The target is a bacterial transposase of the IS200/IS605 family.

Target sequence: MGHSLANIYIHLIFSTKDRRPWLDDTFRPNLHAYMASVLNLKDCHLILINSIEDHVHILFRLSRTTSLADAVEDVKKSSSQWIKRQSPEHSKFAWQPGYGAFSVSESNMLAVKAYIQNQREHHRTKSFEEEFCAFLKKNHIDYDPKYLWS

Starting binder sequence: GPYPFEGYGVDKGPKGNPFTIPSSLLKQLANTDATAKEAKEAYREMAKILKDNGDKVNLKSVLAVMSFIPYEEAMEFLKKHAKELLEVFKEFQ

A model of the two together, with the target as the first chain:
């Protein structure tokens, strides 16, 4: 006779494409509620969501019936479509490809919650790529354009 | 540091399989006091992970990985070690 207990807690992180400041304060509460509903349909129990202008952090208990990859894909794809519908300015919205996903032990939960709660906005106007490419140009560092797309 | 936990996945594009980049690598890429040798080693480890998962080793994939590091630390690391990054790009062509 067996006994099993599976409490798998995940800290999920993903960003807007090139860290563009696309996540407006005005719709973030509704965005978080939408993402929570997507996770709930996947039987992933939400603990905490926070976001800043270019990042989303989600702490949740992973479903025993849905893979992490499927849950992340559904959240990112559906929320991208939701964000595009919020205004004409968001019609070109995209998440950065990829995500961070970290396991969270029970003993580390308070530290991770604090980390998620203490995210701070940067009030930037340039993307990450734009700033780095401007630096290369200013310092006369030549590069082959294929490094951007190859 | 800024990442009190271990491991995560990064998709290799719309059709790719997710993979894990160790949190120790992210801590290395956030270390603005890294030497050129240490930075090049971290870039090689990142490039090998990307390539082994079928991703392109280019600026967009590197910036995607580094988007999980706080902006100031990631940008400072990239600026300080830009030449090392470009050398690694040539190695992984």
């Amino acid at each position: 006779m067996g006994h099993s207990l599976a409490n798998i807690y995940i800290h999920l992180i993903f960003s807007t494409k090139d860290r563009r400041p696309w996540l407006d304060d005005t719709f973030r509460p509704n965005l978080h509620a939408y993402m929570a509903s997507v996770l709930n349909l996947k039987d992933c129990h939400l603990i905490l969501i926070n976001s800043i202008e270019d990042h989303v952090h989600i702490l949740f208990r992973l479903s025993r019936t849905t893979s992490l990859a499927d849950a992340v894909e559904d959240v990112k794809k559906s929320s991208s479509q939701w964000i595009k519908r919020q205004s004409p300015e968001h019609s070109k919205f995209a998440w950065q490809p990829g995500y961070g996903a970290f396991s969270v032990s029970e003993s580390n939960m308070l530290a991770v919650k604090a980390y998620i709660q203490n995210q701070r906005e940067h009030h930037r106007t340039k993307s990450f790529e734009e700033e780095f490419c401007a630096f290369l140009k200013k310092n006369h560092i030549d590069y082959d354009p294929k490094y951007l797309w190859s | 540091g800024p990442y009190p936990f271990e491991g995560y996945g990064v998709d290799k594009g719309p059709k790719g399989n997710p993979f894990t980049i160790p949190s120790s690598l992210l801590k290395q890429l956030a270390n603005t006091d890294a030497t050129a040798k240490e930075a090049k080693e971290a870039y090689r480890e990142m490039a090998k992970i990307l390539k082994d998962n079928g991703d392109k080793v280019n600026l967009k994939s590197v910036l995607a990985v580094m988007s999980f590091i706080p902006y100031e630390e990631a940008m400072e690391f990239l600026k300080k070690h830009a030449k090392e990054l470009l050398e690694v790009f040539k190695e992984f062509q």

All structures and binding effects described here are computed predictions, not measurements.

Trial 1. What happens to the binder with glutamine in place of Tyr71, glutamate in place of Ala74, lysine in place of Leu85 and tyrosine in place of Phe89?

Prediction: The variant scores far below its parent sequence, the starting binder, and cannot be placed reliably. These helix 4 positions originally cover target Phe128, Phe132 and Tyr147, and Tyr71 hydrogen-bonds to target Glu131. Charges probably suit this aromatic surface poorly.

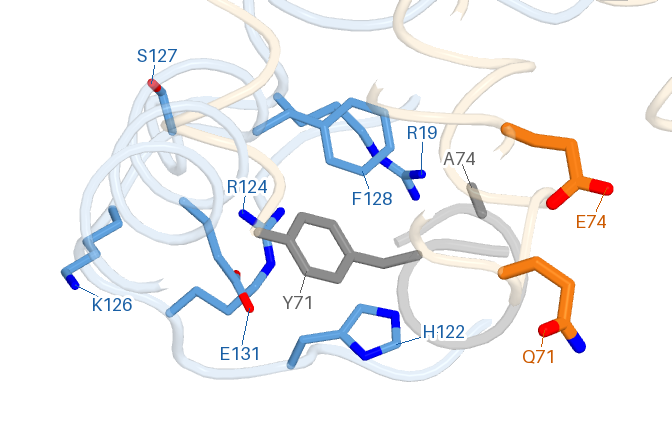
Binder substitutions Gln71 and Glu74 on the earlier pose, near target Arg19, Phe128 and Glu131, with old side chains gray, new ones orange and target residues blue. These views use one predicted model apiece and draw its polar contacts as dashes; only those that persist from model to model count as bonds in the text.

Trial 2. How does the binder fare with arginine in place of Pro2, arginine in place of Lys56, lysine in place of Ala64 and isoleucine in place of Phe68?

Prediction: The calculation strongly disfavors it and finds no dependable pose. In the parent, Lys56 hydrogen-bonds to the target's Ser150 backbone and Phe68 rests against target Ile13, Tyr99 and Gly100. Disturbing either could matter.

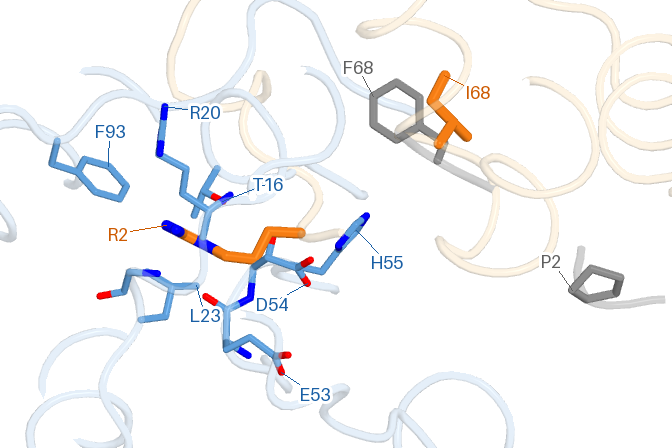
Binder substitutions Ile68 and Arg2 on the earlier pose, with target Thr16, Trp22 and His55.

Trial 3. What about valine in place of binder Tyr8, methionine in place of Phe68, tryptophan in place of Tyr71 and phenylalanine in place of Lys90?

Prediction: This scores below the parent, its placement uncertain. Tyr8 and Lys90 only graze the target, so altering the well-seated rings of Phe68 and Tyr71 is the likelier cause.

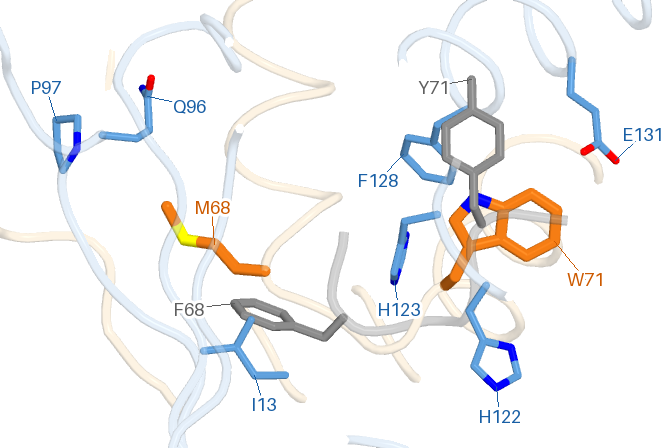
Binder substitutions Trp71 and Met68, with target Ile13, His122 and Phe128.

Trial 4. What follows from alanine in place of binder Gly9, alanine in place of Leu63 and aspartate in place of Glu72?

Prediction: The calculation favors the set, which becomes the parent sequence. Ala63 in helix 3 still meets target Phe128 and Glu129, while Asp72 trades a hydrogen bond to target His122 for a salt bridge with Arg124. Ala9 may steady the binder's strand, where Val10 gains backbone pairing with target Tyr99. No substitution can be credited alone.

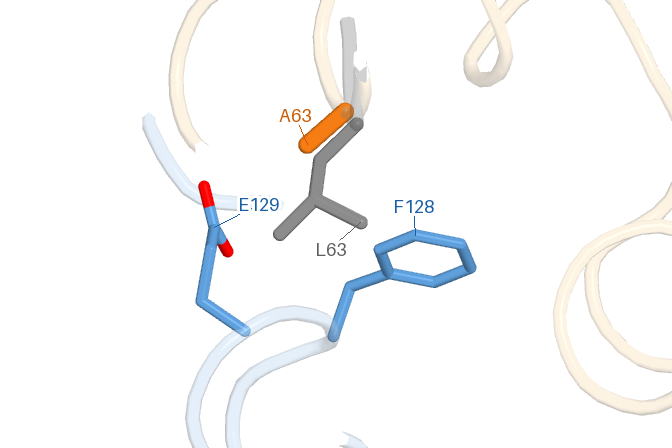
Binder substitution Ala63, with target Phe128 and Glu129.

Trial 5. How does the binder respond to tryptophan in place of Tyr3, phenylalanine in place of Pro4, histidine in place of Glu6 and glycine in place of Val10?

Prediction: It scores below the parent. The pose shifts, and position 3 leaves target Tyr115 for Phe102 and Ser103. Binder positions 6 and 10 lose their backbone bonds to target Ser103 and Tyr99, perhaps because flexible glycine loosens the strand.

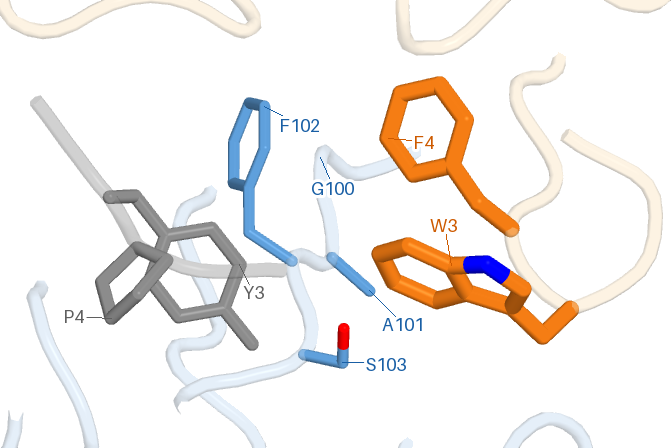
Binder substitutions Trp3 and Phe4, with the old binder overlaid on the new pose beside target Gly100 to Ser103.

Trial 6. What comes of aspartate in place of binder Glu6 and glutamate in place of Phe68?

Prediction: The pair is heavily disfavored, with no trustworthy pose. Glu6 had bonded to target Ser103, and Phe68 had covered target Tyr99 and Gly100. Burying a carboxylate where that ring sat is probably costly.

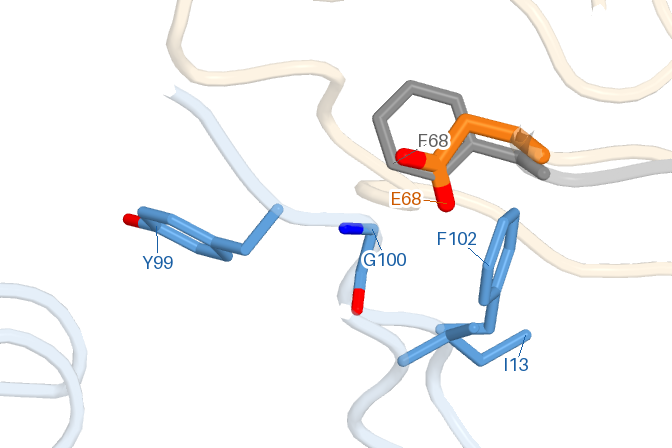
Binder substitution Glu68 on the earlier pose, with target Ile13, Tyr99 and Phe102.

Trial 7. What do aspartate in place of binder Asn58 and leucine in place of Met75 do?

Prediction: The score falls far below the parent's, and the binding mode is unresolved. Asn58 had hydrogen-bonded to the target's Ser150 backbone, where aspartate may be repelled by the nearby chain-end carboxylate. Branched leucine may also fit target Phe128, Glu131 and Phe132 less well than methionine.

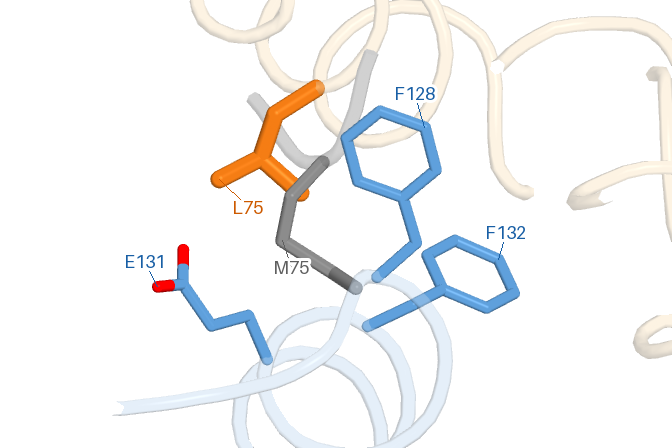
Binder substitution Leu75, with target Phe128, Glu131 and Phe132.

Trial 8. What is the effect of phenylalanine in place of binder Tyr3 and leucine in place of Ala64?

Prediction: The variant scores about level with the parent, which is retained. Phe3 only brushes target Tyr115, and Leu64 stays marginal near target Gln96. The binder's Val10 backbone pairing and Asp72 salt bridge disappear, so neither seems indispensable.

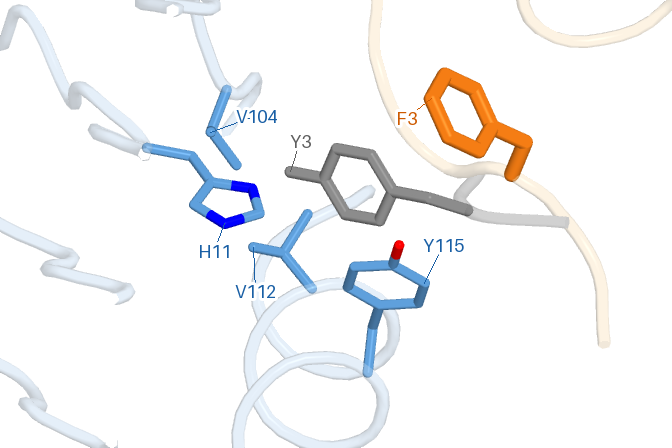
Binder substitution Phe3, with target His11, Val112 and Tyr115.

Trial 9. Where do lysine in place of binder Tyr3, aspartate in place of Glu6 and phenylalanine in place of Met75 lead?

Prediction: The calculation disfavors them. Lys3 leaves target Tyr115, and Asp6 loses the bonds to target Ser103. Phe75 keeps methionine's partners, but its bulk may disturb its neighbors, since binder Asp72 and Lys79 lose their salt bridges.

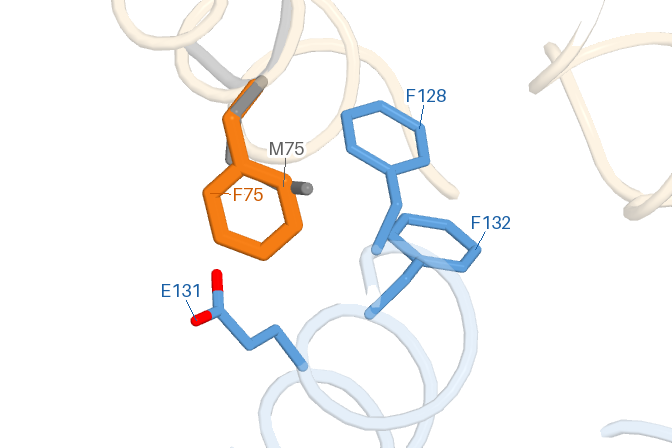
Binder substitution Phe75, with target Phe128, Glu131 and Phe132.

Trial 10. What happens with glutamine in place of binder Glu6, histidine in place of Leu59 and glycine in place of Ala63?

Prediction: This scores far below the parent and yields no reliable complex. Leu59 had nestled against target Phe132 and Leu148, a greasy site that probably suits polar histidine poorly. Glycine may also destabilize helix 3.

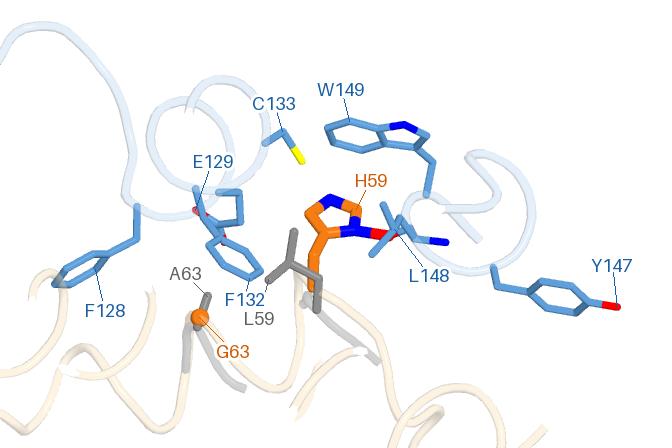
Binder substitutions His59 and Gly63, with target Phe128, Phe132 and Leu148.

Trial 11. How do lysine in place of binder Tyr3 and asparagine in place of Ala9 fare?

Prediction: They are strongly disfavored, leaving the pose in doubt. Lysine removes the ring that met target Tyr115, and asparagine may crowd the target's Tyr99 to Phe102 strand, which alanine only skims.

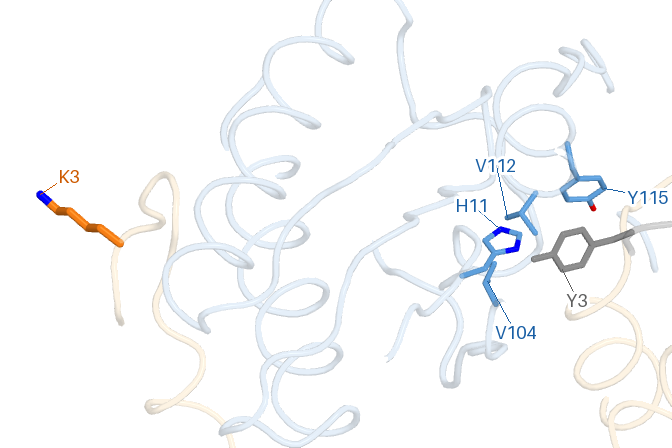
Binder substitution Lys3 on the earlier pose, with target His11, Val112 and Tyr115.

Trial 12. What results from phenylalanine in place of binder Tyr8 and leucine in place of Asp11?

Prediction: The pair scores above the parent and is carried forward. Position 8 goes from a glancing contact to side-chain contact and backbone pairing with target Ala101, while Leu11 lightly meets target Pro97 and Gly98. Shedding a hydroxyl and a charge may help the binder's strand settle against the target's.

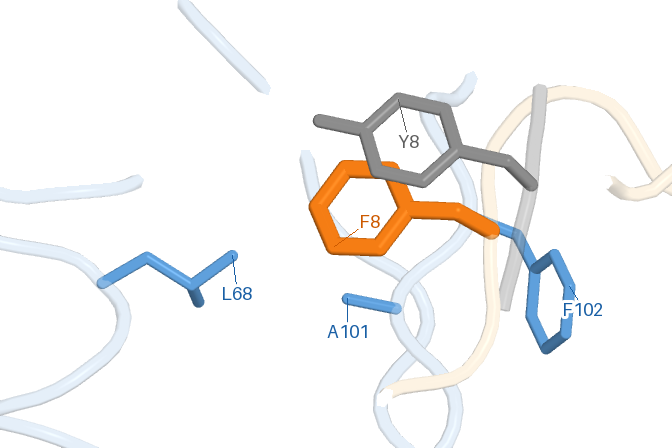
Binder substitution Phe8, with target Leu68, Ala101 and Phe102.

Trial 13. What about serine in place of binder Thr35 and phenylalanine in place of Leu59?

Prediction: The calculation is essentially indifferent, and the parent stays. Position 35 lies off the interface. Phe59 extends leucine's reach to target Phe128 and Trp149, but binder Phe8, Lys12 and Asn58 lose contacts, possibly offsetting this.

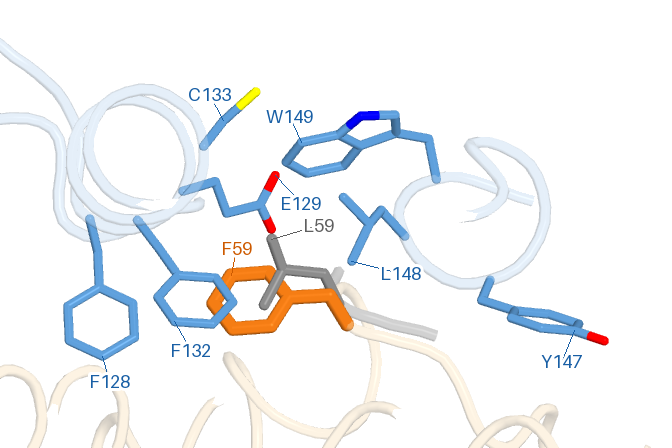
Binder substitution Phe59, with target Phe128, Phe132 and Trp149.

Trial 14. What follows from lysine in place of binder Tyr3, glutamate in place of Val10, tyrosine in place of Leu78 and phenylalanine in place of Leu85?

Prediction: The variant lands far below the parent, without a credible pose. Charges replace residues that lay against target Tyr115 and Tyr99, and larger rings may overfill the space both leucines occupied beside target Phe132.

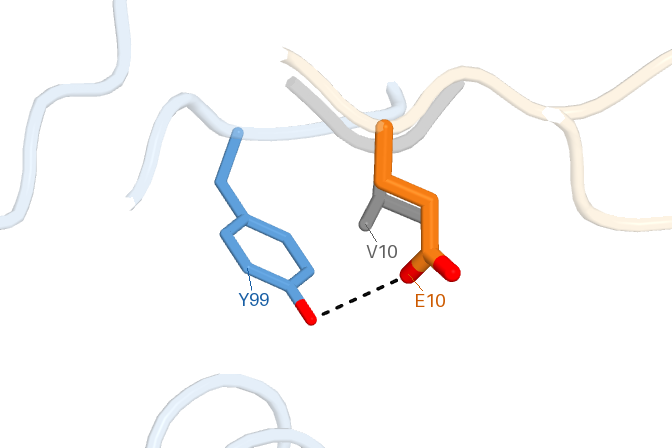
Binder substitution Glu10, with target Tyr99.

Trial 15. How does the binder do with arginine in place of Tyr3, phenylalanine in place of Leu59, valine in place of Pro70 and glutamate in place of Asp72?

Prediction: It is disfavored. Arg3 abandons target His11 and Tyr115, and Val70 loosens contact with that same tyrosine. Glu72 keeps the salt bridge to target Arg124 but trades Arg120 for His122. Phe59 remains well seated, so the cost probably lies elsewhere.

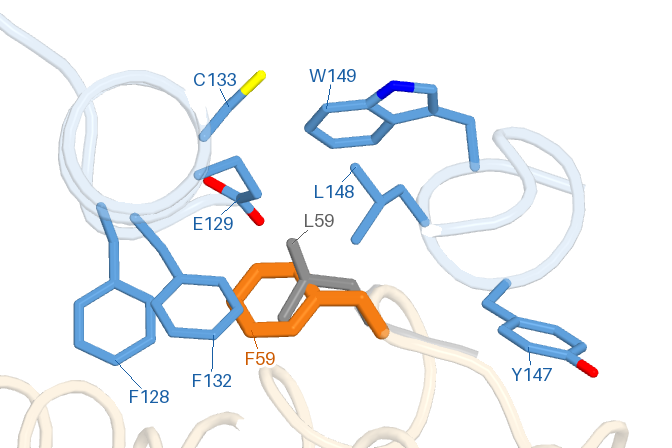
Binder substitution Phe59, with target Phe128, Phe132 and Leu148.

Trial 16. What comes of histidine in place of binder Ala9 and leucine in place of Val57?

Prediction: They score below the parent. Leu57 loses a faint contact with target Tyr147. His9 presses against target Gly100 and Phe102, but binder Glu6 loses its backbone pairing with target Ser103, suggesting that added bulk displaces the neighboring loop.

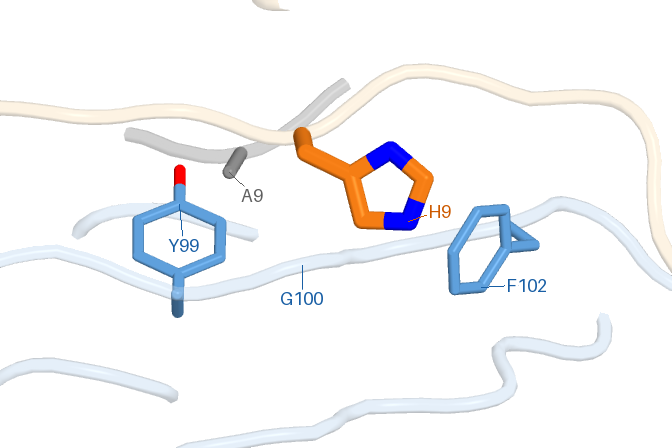
Binder substitution His9, with target Tyr99, Gly100 and Phe102.

Trial 17. What do alanine in place of binder Leu26, glutamate in place of Lys60 and leucine in place of Lys79 do?

Prediction: The calculation disfavors the combination. Ala26 in helix 1 no longer reaches target Phe102, and Glu60 puts an acid where lysine neared target Asp18 and Glu129. Leu79 gains target Phe132 but forfeits the salt bridge to Glu131.

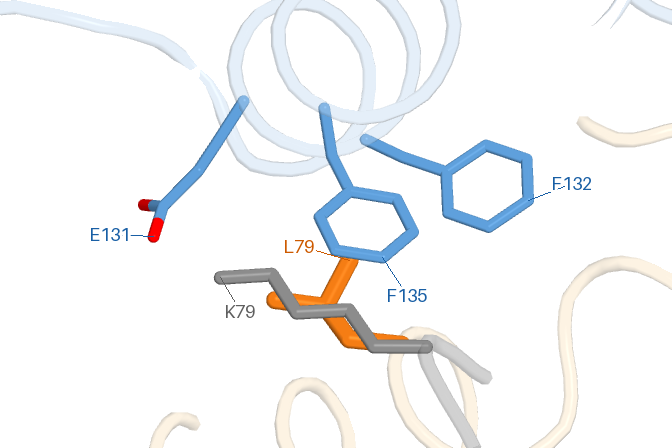
Binder substitution Leu79, with target Glu131, Phe132 and Phe135.

Trial 18. What happens with leucine in place of binder Tyr3, serine in place of Lys12, phenylalanine in place of Leu59 and methionine in place of Ala64?

Prediction: The set scores above the parent and is kept. Leu3 gives up target His11 but holds Tyr115. Position 12 moves from target Pro97 to Gly98 and Tyr99, pairing backbones with the latter, while binder Glu6 and Phe8 lose their pairings. Phe59 adds target Phe128 and Trp149, and Met64 makes no lasting contact. Phe59 brought no clear gain in trial 13, so the benefit may depend on its companions.

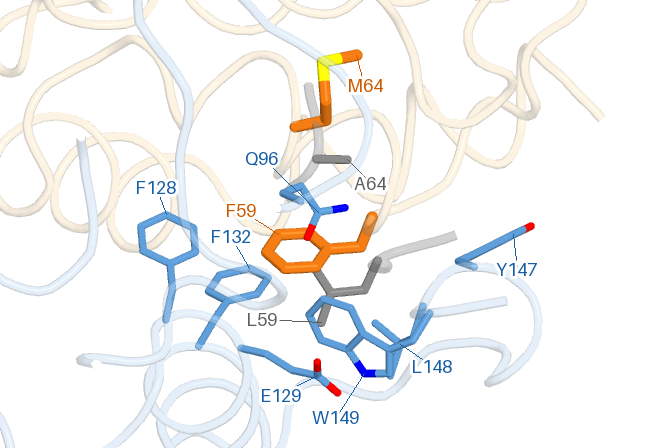
Binder substitutions Phe59 and Met64, with target Gln96, Phe132 and Trp149.

The best design overall combines the substitutions of trials 4, 12 and 18. It scores far above the start, with a confidently predicted interface.

Final binder sequence: GPLPFEGFAVLSGPKGNPFTIPSSLLKQLANTDATAKEAKEAYREMAKILKDNGDKVNFKSVAMVMSFIPYDEAMEFLKKHAKELLEVFKEFQ

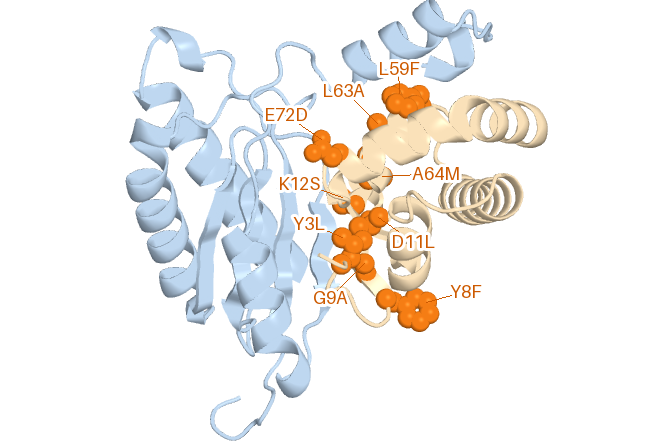
The final complex, with the target pale blue, the binder pale orange and side chains that differ from the start as orange spheres.

The predictions favor hydrophobic cover over target Phe128, Phe132, Leu148 and Trp149, supplied by phenylalanine or leucine at binder position 59 together with Ala74, Met75 and Leu78. Nearby, they favor keeping binder Tyr71 and Lys79, which hydrogen-bond and form a salt bridge, respectively, with target Glu131. Binder Asn58 and Phe89 meet target Tyr147, and Lys56 bonds to the target's Ser150 backbone.

Along the target's Tyr99 to Phe102 strand, the calculation favors backbone pairing, with a small residue at binder position 9, valine at 10 and serine at 12, flanked by nonpolar Phe5, Leu26 and Phe68. Target Tyr115 appears to suit leucine or an aromatic ring of tyrosine's size at binder position 3.

The predictions argue against charges at binder positions 3, 10, 68 and 74, bulk at 9, histidine at 59, and replacing Phe68, Tyr71 or Met75. Every trial combines substitutions, so these preferences remain inferences.